User: The target is a DUF4259 domain-containing protein from Dermacoccus, possibly a single domain of it, and the starting design is a 66-residue minibinder.

Target: MNTQGVEVGGSGGTEEWGMQPAHPSFAAHFTDPMYNDPADEWAPFGSDEAADVLAEWEERRDALTSSTRLRDMYDSEKDWQESVSEIGTSPLDTDDEATWVVARAFTLLRLTGQIDDEGKAVALRGLDRLLQETDNAREYVQQKRDLESWRNPTE

Starting design: SKEEAWRLYRKVLREPRERLKDGSVSLDGLFEEIYDAFVENGVSPELAEEMAESITRFLVEEHRRQ

Computed backbone of the complex, before any changes:
Amino acid sequence: MNTQGVEVGGSGGTEEWGMQPAHPSFAAHFTDPMYNDPADEWAPFGSDEAADVLAEWEERRDALTSSTRLRDMYDSEKDWQESVSEIGTSPLDTDDEATWVVARAFTLLRLTGQIDDEGKAVALRGLDRLLQETDNAREYVQQKRDLESWRNPTE
Amino acid sequence: SKEEAWRLYRKVLREPRERLKDGSVSLDGLFEEIYDAFVENGVSPELAEEMAESITRFLVEEHRRQ
């Protein structure tokens, strides 16, 4: 259904307009209302870009495990390395790879309740760029604080 | 597509959200304003009702927290 317009009536007419529930570990740590805000462009899932990433991986949720790394959410090792190398290289006020990296990182956290150390470090670099772009918007300050204090649950 | 539906949802949500914050609109008539915006964007009446109900519920809950 990814290429069709908005669903009409019938079985589609009762579809919930919201994000799937977060992994319990994510929900317990990422408590700011922005983590469930569908429309705040600076919230983790509220921009068009971030919502697209979340929706994609919700549909592919069976491909995600408690061992999935952030790099595994890219089509290839080359795509991952290029994306990481391009964080912060775009002119300010233009689309930057930070947007996509941060969206995937919060998606990984939301859906699996964990993130690898490398992925966390790269996502924090992305947040630093987004803080620069937005003159330290409240949303990104909170996202950085919450990600910095995140620890994967022991299992 | 699901992506297109969500983009419209976000687009329609944003203006009444800001107007509630600055006080230029009240909760009265909020649903009808949002519903009309969806219909004007070509959404069927049944789906427009569902999307507008969802947005209205979100905005009412947010307003109560403030």

How does the binder sit?

Reply: Its first and third helices lie against mostly acidic target loops. Binder Ala5, Trp6, Tyr9, Leu47, Met51 and Ser54 gather around target Trp17, while binder Phe58 rests against target Asp37 and Pro38. Binder arginines supply salt bridges to the target: Arg7 to Asp48 and Asp52, Arg10 to Asp48, Arg14 to Glu41, and Arg17 to Asp37.

All structures and binding effects here are inferred by computation, not observed in experiments. Each variant mutates the incumbent, the best binder so far, and is compared with it.

User: What happens with Lys2→Glu, Lys11→Glu and Glu32→Arg?

Reply: Predicted affinity is much lower, and the variant has no reliable pose. Lys2 only grazes target Glu58 and Glu59, and the other two make no lasting contact. The added net negative charge may suit this acidic target poorly.

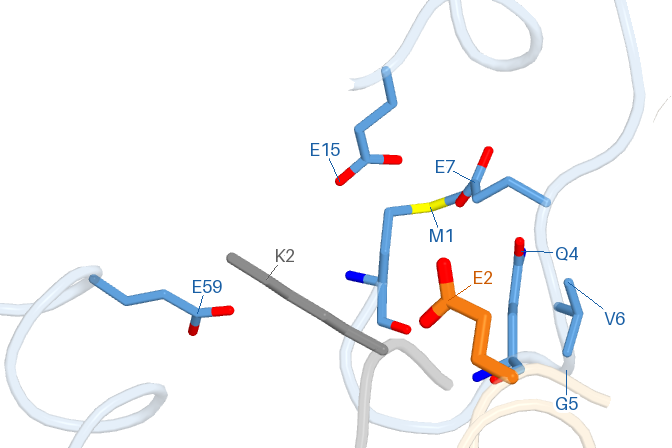
Lys2→Glu overlaid on the incumbent's pose near target Val6, Glu7 and Glu59, with the old side chain gray, the new one orange and target residues blue. These views use one predicted model apiece and draw its polar contacts as dashes; the description keeps to bonds found in a majority of the models.

User: What about Arg14→Gln, Leu47→Met and Phe58→Lys?

Reply: The variant is predicted to bind far more weakly, with its placement uncertain. Arg14 bridges to target Glu41 and hydrogen-bonds to the backbone of target Ala39 and Gly46; glutamine is shorter and uncharged. Lysine lacks Phe58's ring against target Pro38, and methionine alters a contact with target Trp17. Any could contribute.

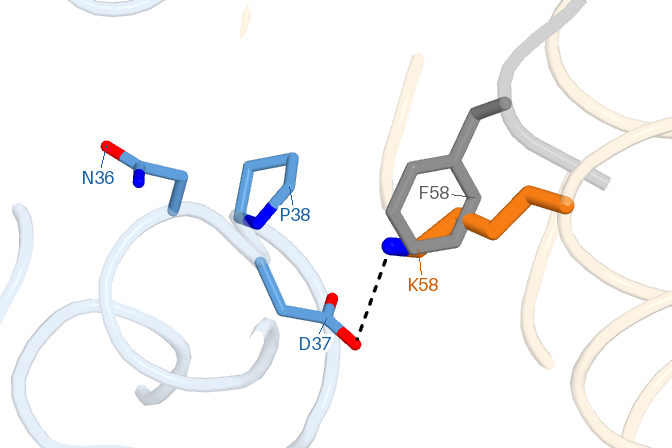
Phe58→Lys beside target Asn36, Asp37 and Pro38.

User: And Lys2→Gln, Arg17→Leu and Ser54→Gly?

Reply: These are computed to be strongly unfavorable, leaving no dependable pose. Leucine cannot replace Arg17's salt bridge to target Asp37, and glycine lacks the hydroxyl that Ser54 offers the backbone of target Trp17. Lys2 is peripheral, so those losses seem likelier causes.

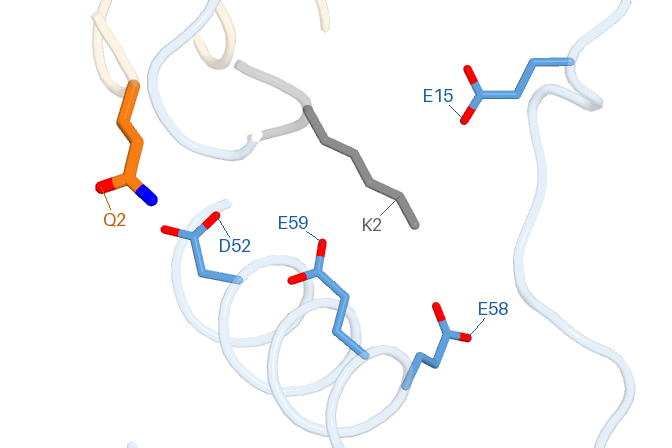
Lys2→Gln overlaid on the incumbent's pose near target Glu58 and Glu59.

User: How do Glu32→Phe, Leu47→Arg and Phe58→Glu fare?

Reply: Predicted affinity is far lower, with no trustworthy binding arrangement. Glutamate at 58 would put negative charge beside target Asp37, where a ring sat, and arginine may fit poorly in Leu47's place against target Trp17. Glu32 lies off the interface.

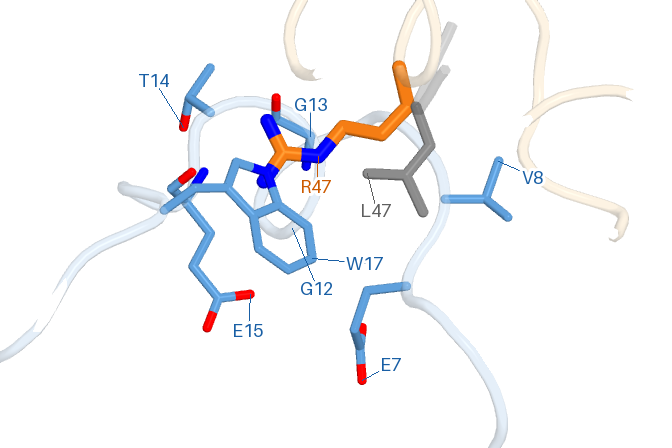
Leu47→Arg overlaid on the incumbent's pose near target Glu15 and Trp17.

User: What comes of Lys2→Phe, Leu47→Val and Glu50→Asp?

Reply: Binding is predicted to be much weaker, and the pose is unresolved. Leu47 leans against target Trp17 and Glu50 brushes it. Both replacements are shorter and less comfortable in a helix, which may loosen that site. Phenylalanine also removes a positive charge near target Glu58 and Glu59.

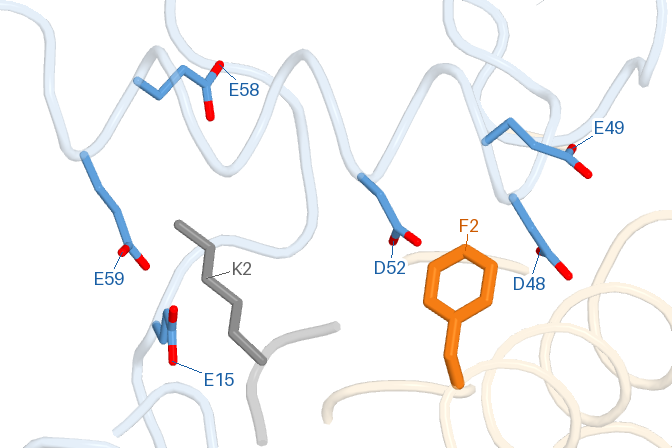
Lys2→Phe overlaid on the incumbent's pose near target Asp52, Glu58 and Glu59.

User: Suppose the mutations are Arg14→Gly, Arg17→Tyr and Glu50→Gln.

Reply: The set is computed to be highly unfavorable, without a credible pose. It removes the charges paired with target Glu41 and Asp37, along with the side chain reaching the backbone of target Ala39 and Gly46. That probably outweighs altering Glu50's faint contact.

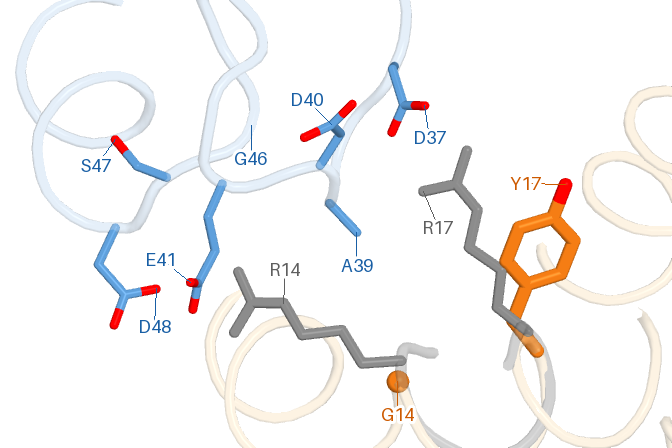
Arg14→Gly and Arg17→Tyr overlaid on the incumbent's pose near target Asp37, Ala39, Glu41 and Gly46.

User: What do Leu47→Ile, Glu50→Trp and Ser54→Val do?

Reply: Predicted affinity is much lower, and no convincing complex emerges. All three positions border target Trp17. Valine cannot make Ser54's hydrogen bond to its backbone, and the new branching and bulk may crowd the ring.

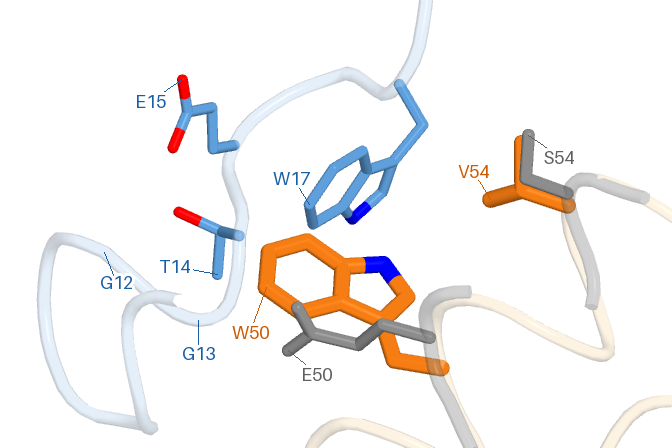
Glu50→Trp and Ser54→Val overlaid on the incumbent's pose near target Glu15 and Trp17.

User: How about Arg17→Tyr, Leu47→Arg and Phe58→Tyr?

Reply: This variant is predicted to bind far more weakly, its position left unclear. Tyrosine preserves the ring that meets target Asp37 and Pro38, but Arg17's charge pairing with target Asp37 goes, and Leu47's contact with target Trp17 changes. The conservative mutation cannot be judged separately.

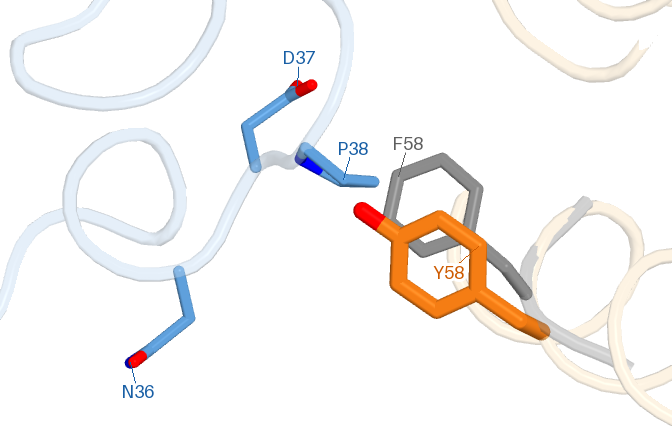
Phe58→Tyr overlaid on the incumbent's pose beside target Asn36, Asp37 and Pro38.

User: And Ser24→Glu, Leu47→Glu and Ser54→Gly?

Reply: Predicted affinity is lower. The pose shifts: Glu47 loses Leu47's contact with target Trp17, and Gly54 only skims that residue, without the hydrogen bond. Binder Tyr9, Leu13 and Phe58 also lose touch with target Pro38, Ala39 and Asp37, respectively, suggesting a broadly loosened fit. Position 24 stays off the interface.

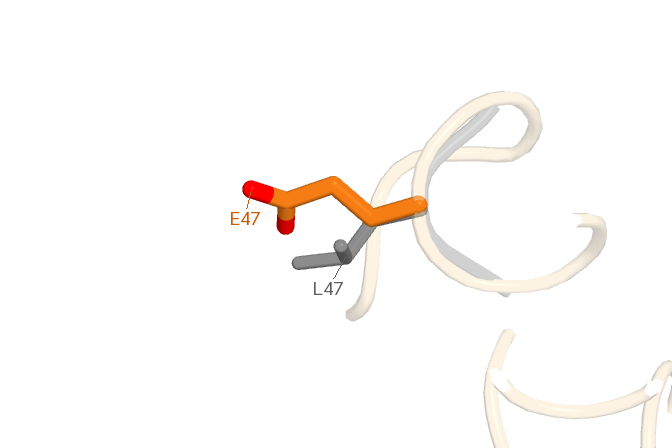
Leu47→Glu with the old binder laid onto the new pose and no target residue close enough to draw.

User: What follows from Ala5→Ile, Arg10→Lys and Glu46→Asn?

Reply: They are computed to be very unfavorable, with the pose in doubt. Arg10 lies against target Pro38, Ala39 and Ser47 and bridges to target Asp48; lysine keeps the charge but lacks arginine's broad, flat tip. Isoleucine adds branching where Ala5 meets target Val6 and Trp17. Glu46 has no lasting contact.

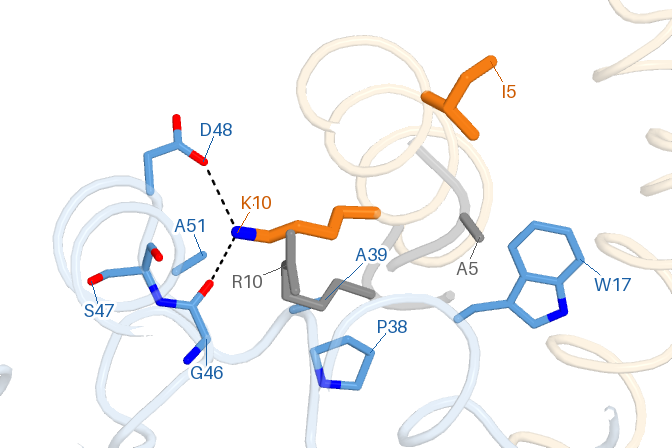
Arg10→Lys and Ala5→Ile near target Trp17, Pro38 and Asp48.

User: What about Arg10→Ala, Ser44→Leu and Arg65→Pro?

Reply: Much weaker binding is predicted, with no settled pose. Alanine gives up Arg10's reach and its salt bridge to target Asp48. Proline may disturb the helix end where Arg65 grazes target Pro33, while Ser44 sits in a loop off the interface.

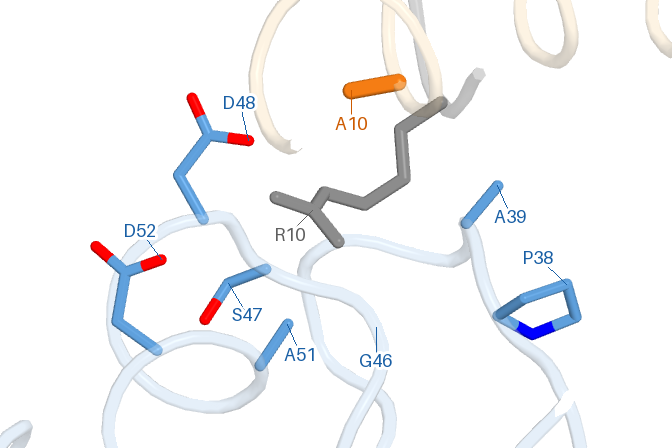
Arg10→Ala overlaid on the incumbent's pose near target Pro38, Ser47 and Asp48.

User: And with Arg10→Glu, Glu50→Met and Arg65→Gln?

Reply: Predicted affinity is far lower, and the placement is unreliable. Reversing Arg10's charge would turn attraction to target Asp48 into repulsion. The other positions touch the target only lightly, so Arg10 is the likeliest explanation, though no variant isolates it.

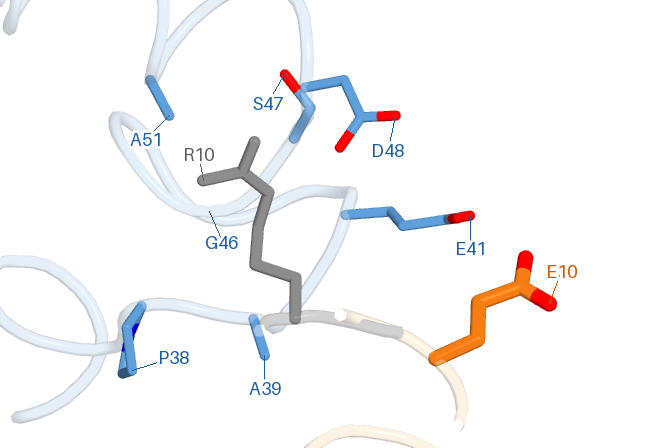
Arg10→Glu overlaid on the incumbent's pose near target Glu41, Ser47 and Asp48.

User: How do Ala5→Glu, Leu47→Tyr and Glu50→Lys turn out?

Reply: The combination is computed to be strongly unfavorable, and its pose is indeterminate. All three positions adjoin target Trp17. A charge replacing Ala5's methyl group and a ring replacing Leu47 could each upset the fit there.

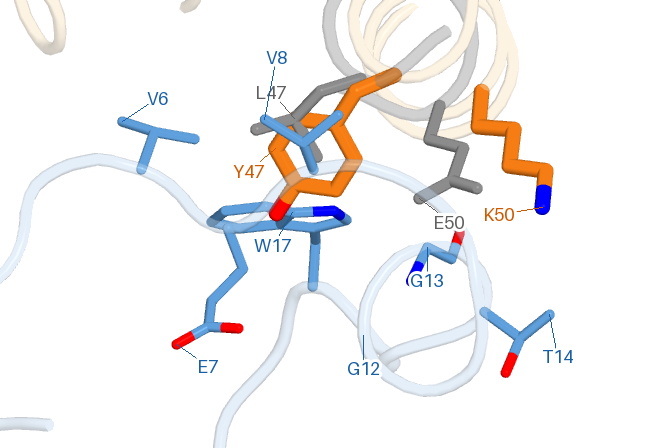
Leu47→Tyr and Glu50→Lys overlaid on the incumbent's pose near target Val6, Glu7 and Trp17.

User: What happens with Ala5→Leu, Ser26→Thr and Leu47→Glu?

Reply: The variant is predicted to bind much more tightly and becomes the incumbent, carrying all three forward. In a shifted pose, Leu5 and Glu47 both lie against target Trp17; Thr26 stays off the interface. Binder Trp6 now reaches target Pro38, and binder Arg10 hydrogen-bonds to the backbone of target Pro38 and Gly46.

Some close contacts with the target lapse: position 5 with Val6, Tyr9 with Pro38, and Arg10 with Ala39 and Asp48. Leucine may cover the tryptophan ring better than alanine, but no mutation earns credit alone. Leu47→Glu also appears in an unfavorable variant, so its context seems to matter.

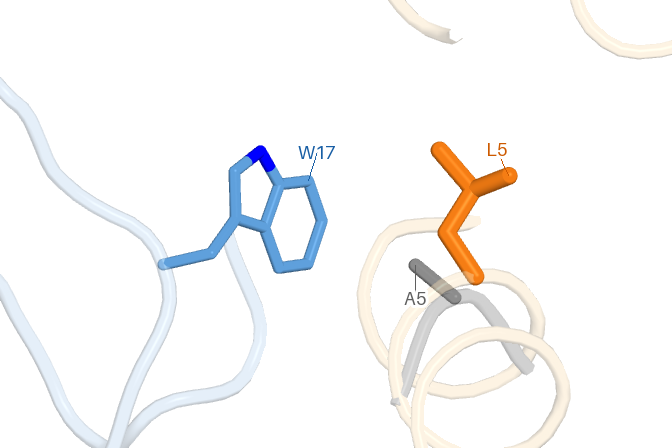
Ala5→Leu beside target Trp17, with the old binder laid onto the new pose.

User: From there, what do Glu3→Gln, Glu50→Ser and Ser54→Gly do?

Reply: Predicted affinity is much lower, with no dependable pose. Glu3 has no lasting contact in this incumbent, and Glu50 only brushes target Trp17. Losing Ser54's hydrogen bond to the backbone of target Trp17 is the more plausible cause, and glycine may also destabilize the helix.

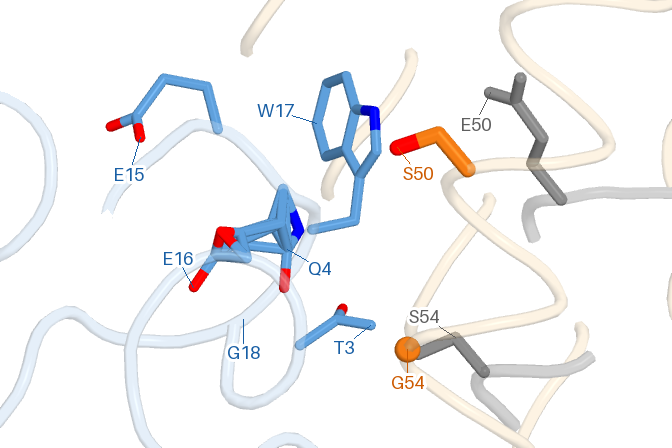
Glu50→Ser and Ser54→Gly near target Glu15, Glu16 and Trp17.

User: What about Lys2→Glu, Glu53→Arg and Ser54→Gly?

Reply: These are computed to be highly unfavorable, leaving the arrangement uncertain. Lys2 now rests against target Trp17, so reversing its charge alters a direct contact, while Glu53 is off the interface. Ser54's hydroxyl is again removed, a feature shared by several unfavorable variants.

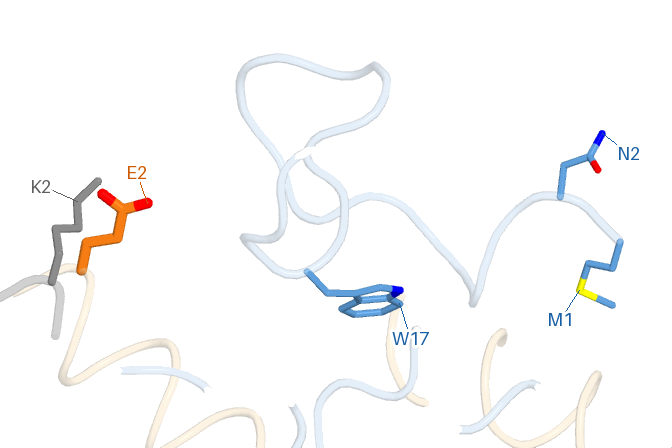
Lys2→Glu near target Met1, Asn2 and Trp17.

User: And Glu3→Lys, Leu5→Val and Trp6→Ile?

Reply: Far weaker binding is predicted, without a reliable pose. Leu5 meets target Trp17, and binder Trp6 spans target Trp17, Gly18 and Pro38. Smaller, branched replacements probably cannot cover that surface, whatever lysine adds at the noncontacting position 3.

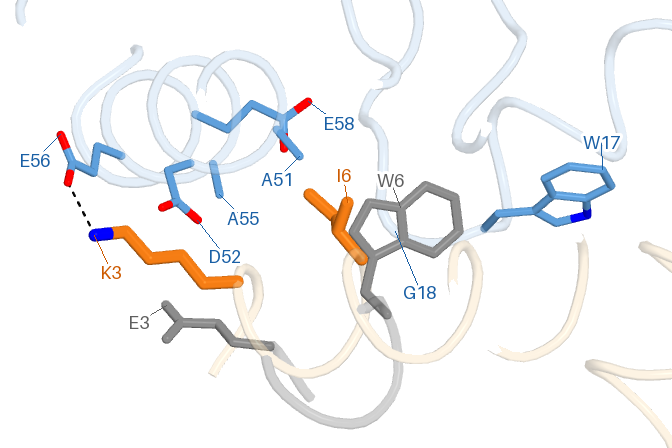
Trp6→Ile and Glu3→Lys near target Trp17, Gly18 and Asp52.

User: How do Glu3→Asp, Tyr9→Leu and Glu47→Asp fare?

Reply: Predicted affinity is much lower, and the pose is unresolved. Tyr9 and Glu47 both flank target Trp17. Leucine removes an aromatic partner and aspartate shortens the reach, so either may open the site. Glu3 has no contact to lose.

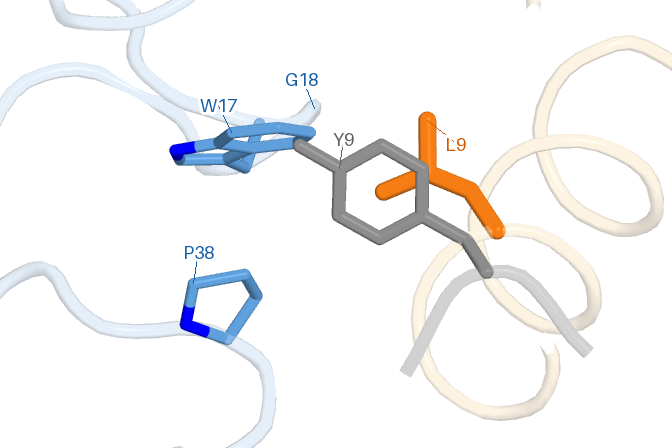
Tyr9→Leu near target Trp17, Gly18 and Pro38.

User: What comes of Asp28→Glu, Glu50→Ser and Glu53→Arg?

Reply: Predicted affinity is higher, and all three join the incumbent. Their own contacts explain little: positions 28 and 53 remain off the interface, and Ser50 grazes target Glu15 as well as Trp17. Elsewhere, binder Trp6 reaches target Met19, binder Glu47 hydrogen-bonds to target Trp17, and binder Arg57 bridges to target Glu16.

Less negative charge near target Glu15 and Glu16 may help. Glu50→Ser and Glu53→Arg each appear earlier in an unfavorable variant, but both times alongside Ser54→Gly.

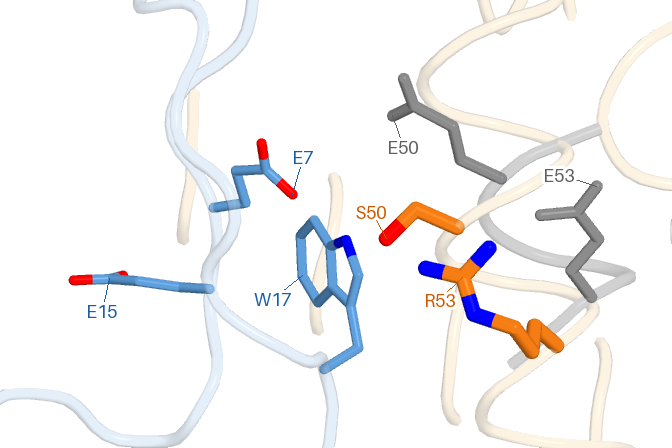
Glu50→Ser and Glu53→Arg near target Glu7, Glu15 and Trp17.

User: Which design is best overall?

Reply: This incumbent, which carries Ala5→Leu, Ser26→Thr, Asp28→Glu, Leu47→Glu, Glu50→Ser and Glu53→Arg. It is predicted to bind much more tightly than the start, with a confidently modelled interface.

Final design: SKEELWRLYRKVLREPRERLKDGSVTLEGLFEEIYDAFVENGVSPEEAESMARSITRFLVEEHRRQ

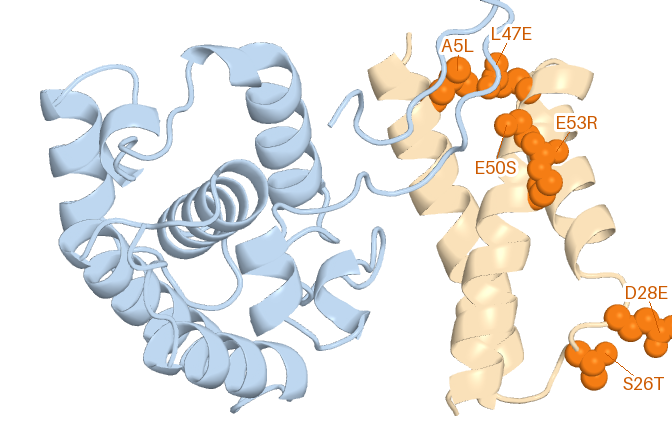
The whole final complex, with the target pale blue, the binder pale orange and side chains differing from the start as orange spheres.

User: What does this target want from a binder?

Reply: The predictions favor a close fit around target Trp17: nonpolar binder Leu5 and Met51, aromatic Trp6 and Tyr9, and hydrogen bonds from Glu47 and the small Ser54. Binder Trp6 and Phe58 cover target Pro38, and binder Leu13 meets target Ala39.

They also favor binder arginines facing the target's acids: Arg7 with Asp52, Arg10 and Arg14 with Asp48, Arg17 with Asp37, and Arg57 with Glu16. Arg10 and Arg14 additionally hydrogen-bond to target backbone, so shape probably matters alongside charge.

The predictions argue against replacing binder Arg10, Arg14 or Arg17, removing Ser54's hydroxyl, trimming the rings at binder positions 6, 9 and 58, or placing valine or isoleucine around target Trp17. Because every variant combines mutations, these preferences remain inferences about individual positions.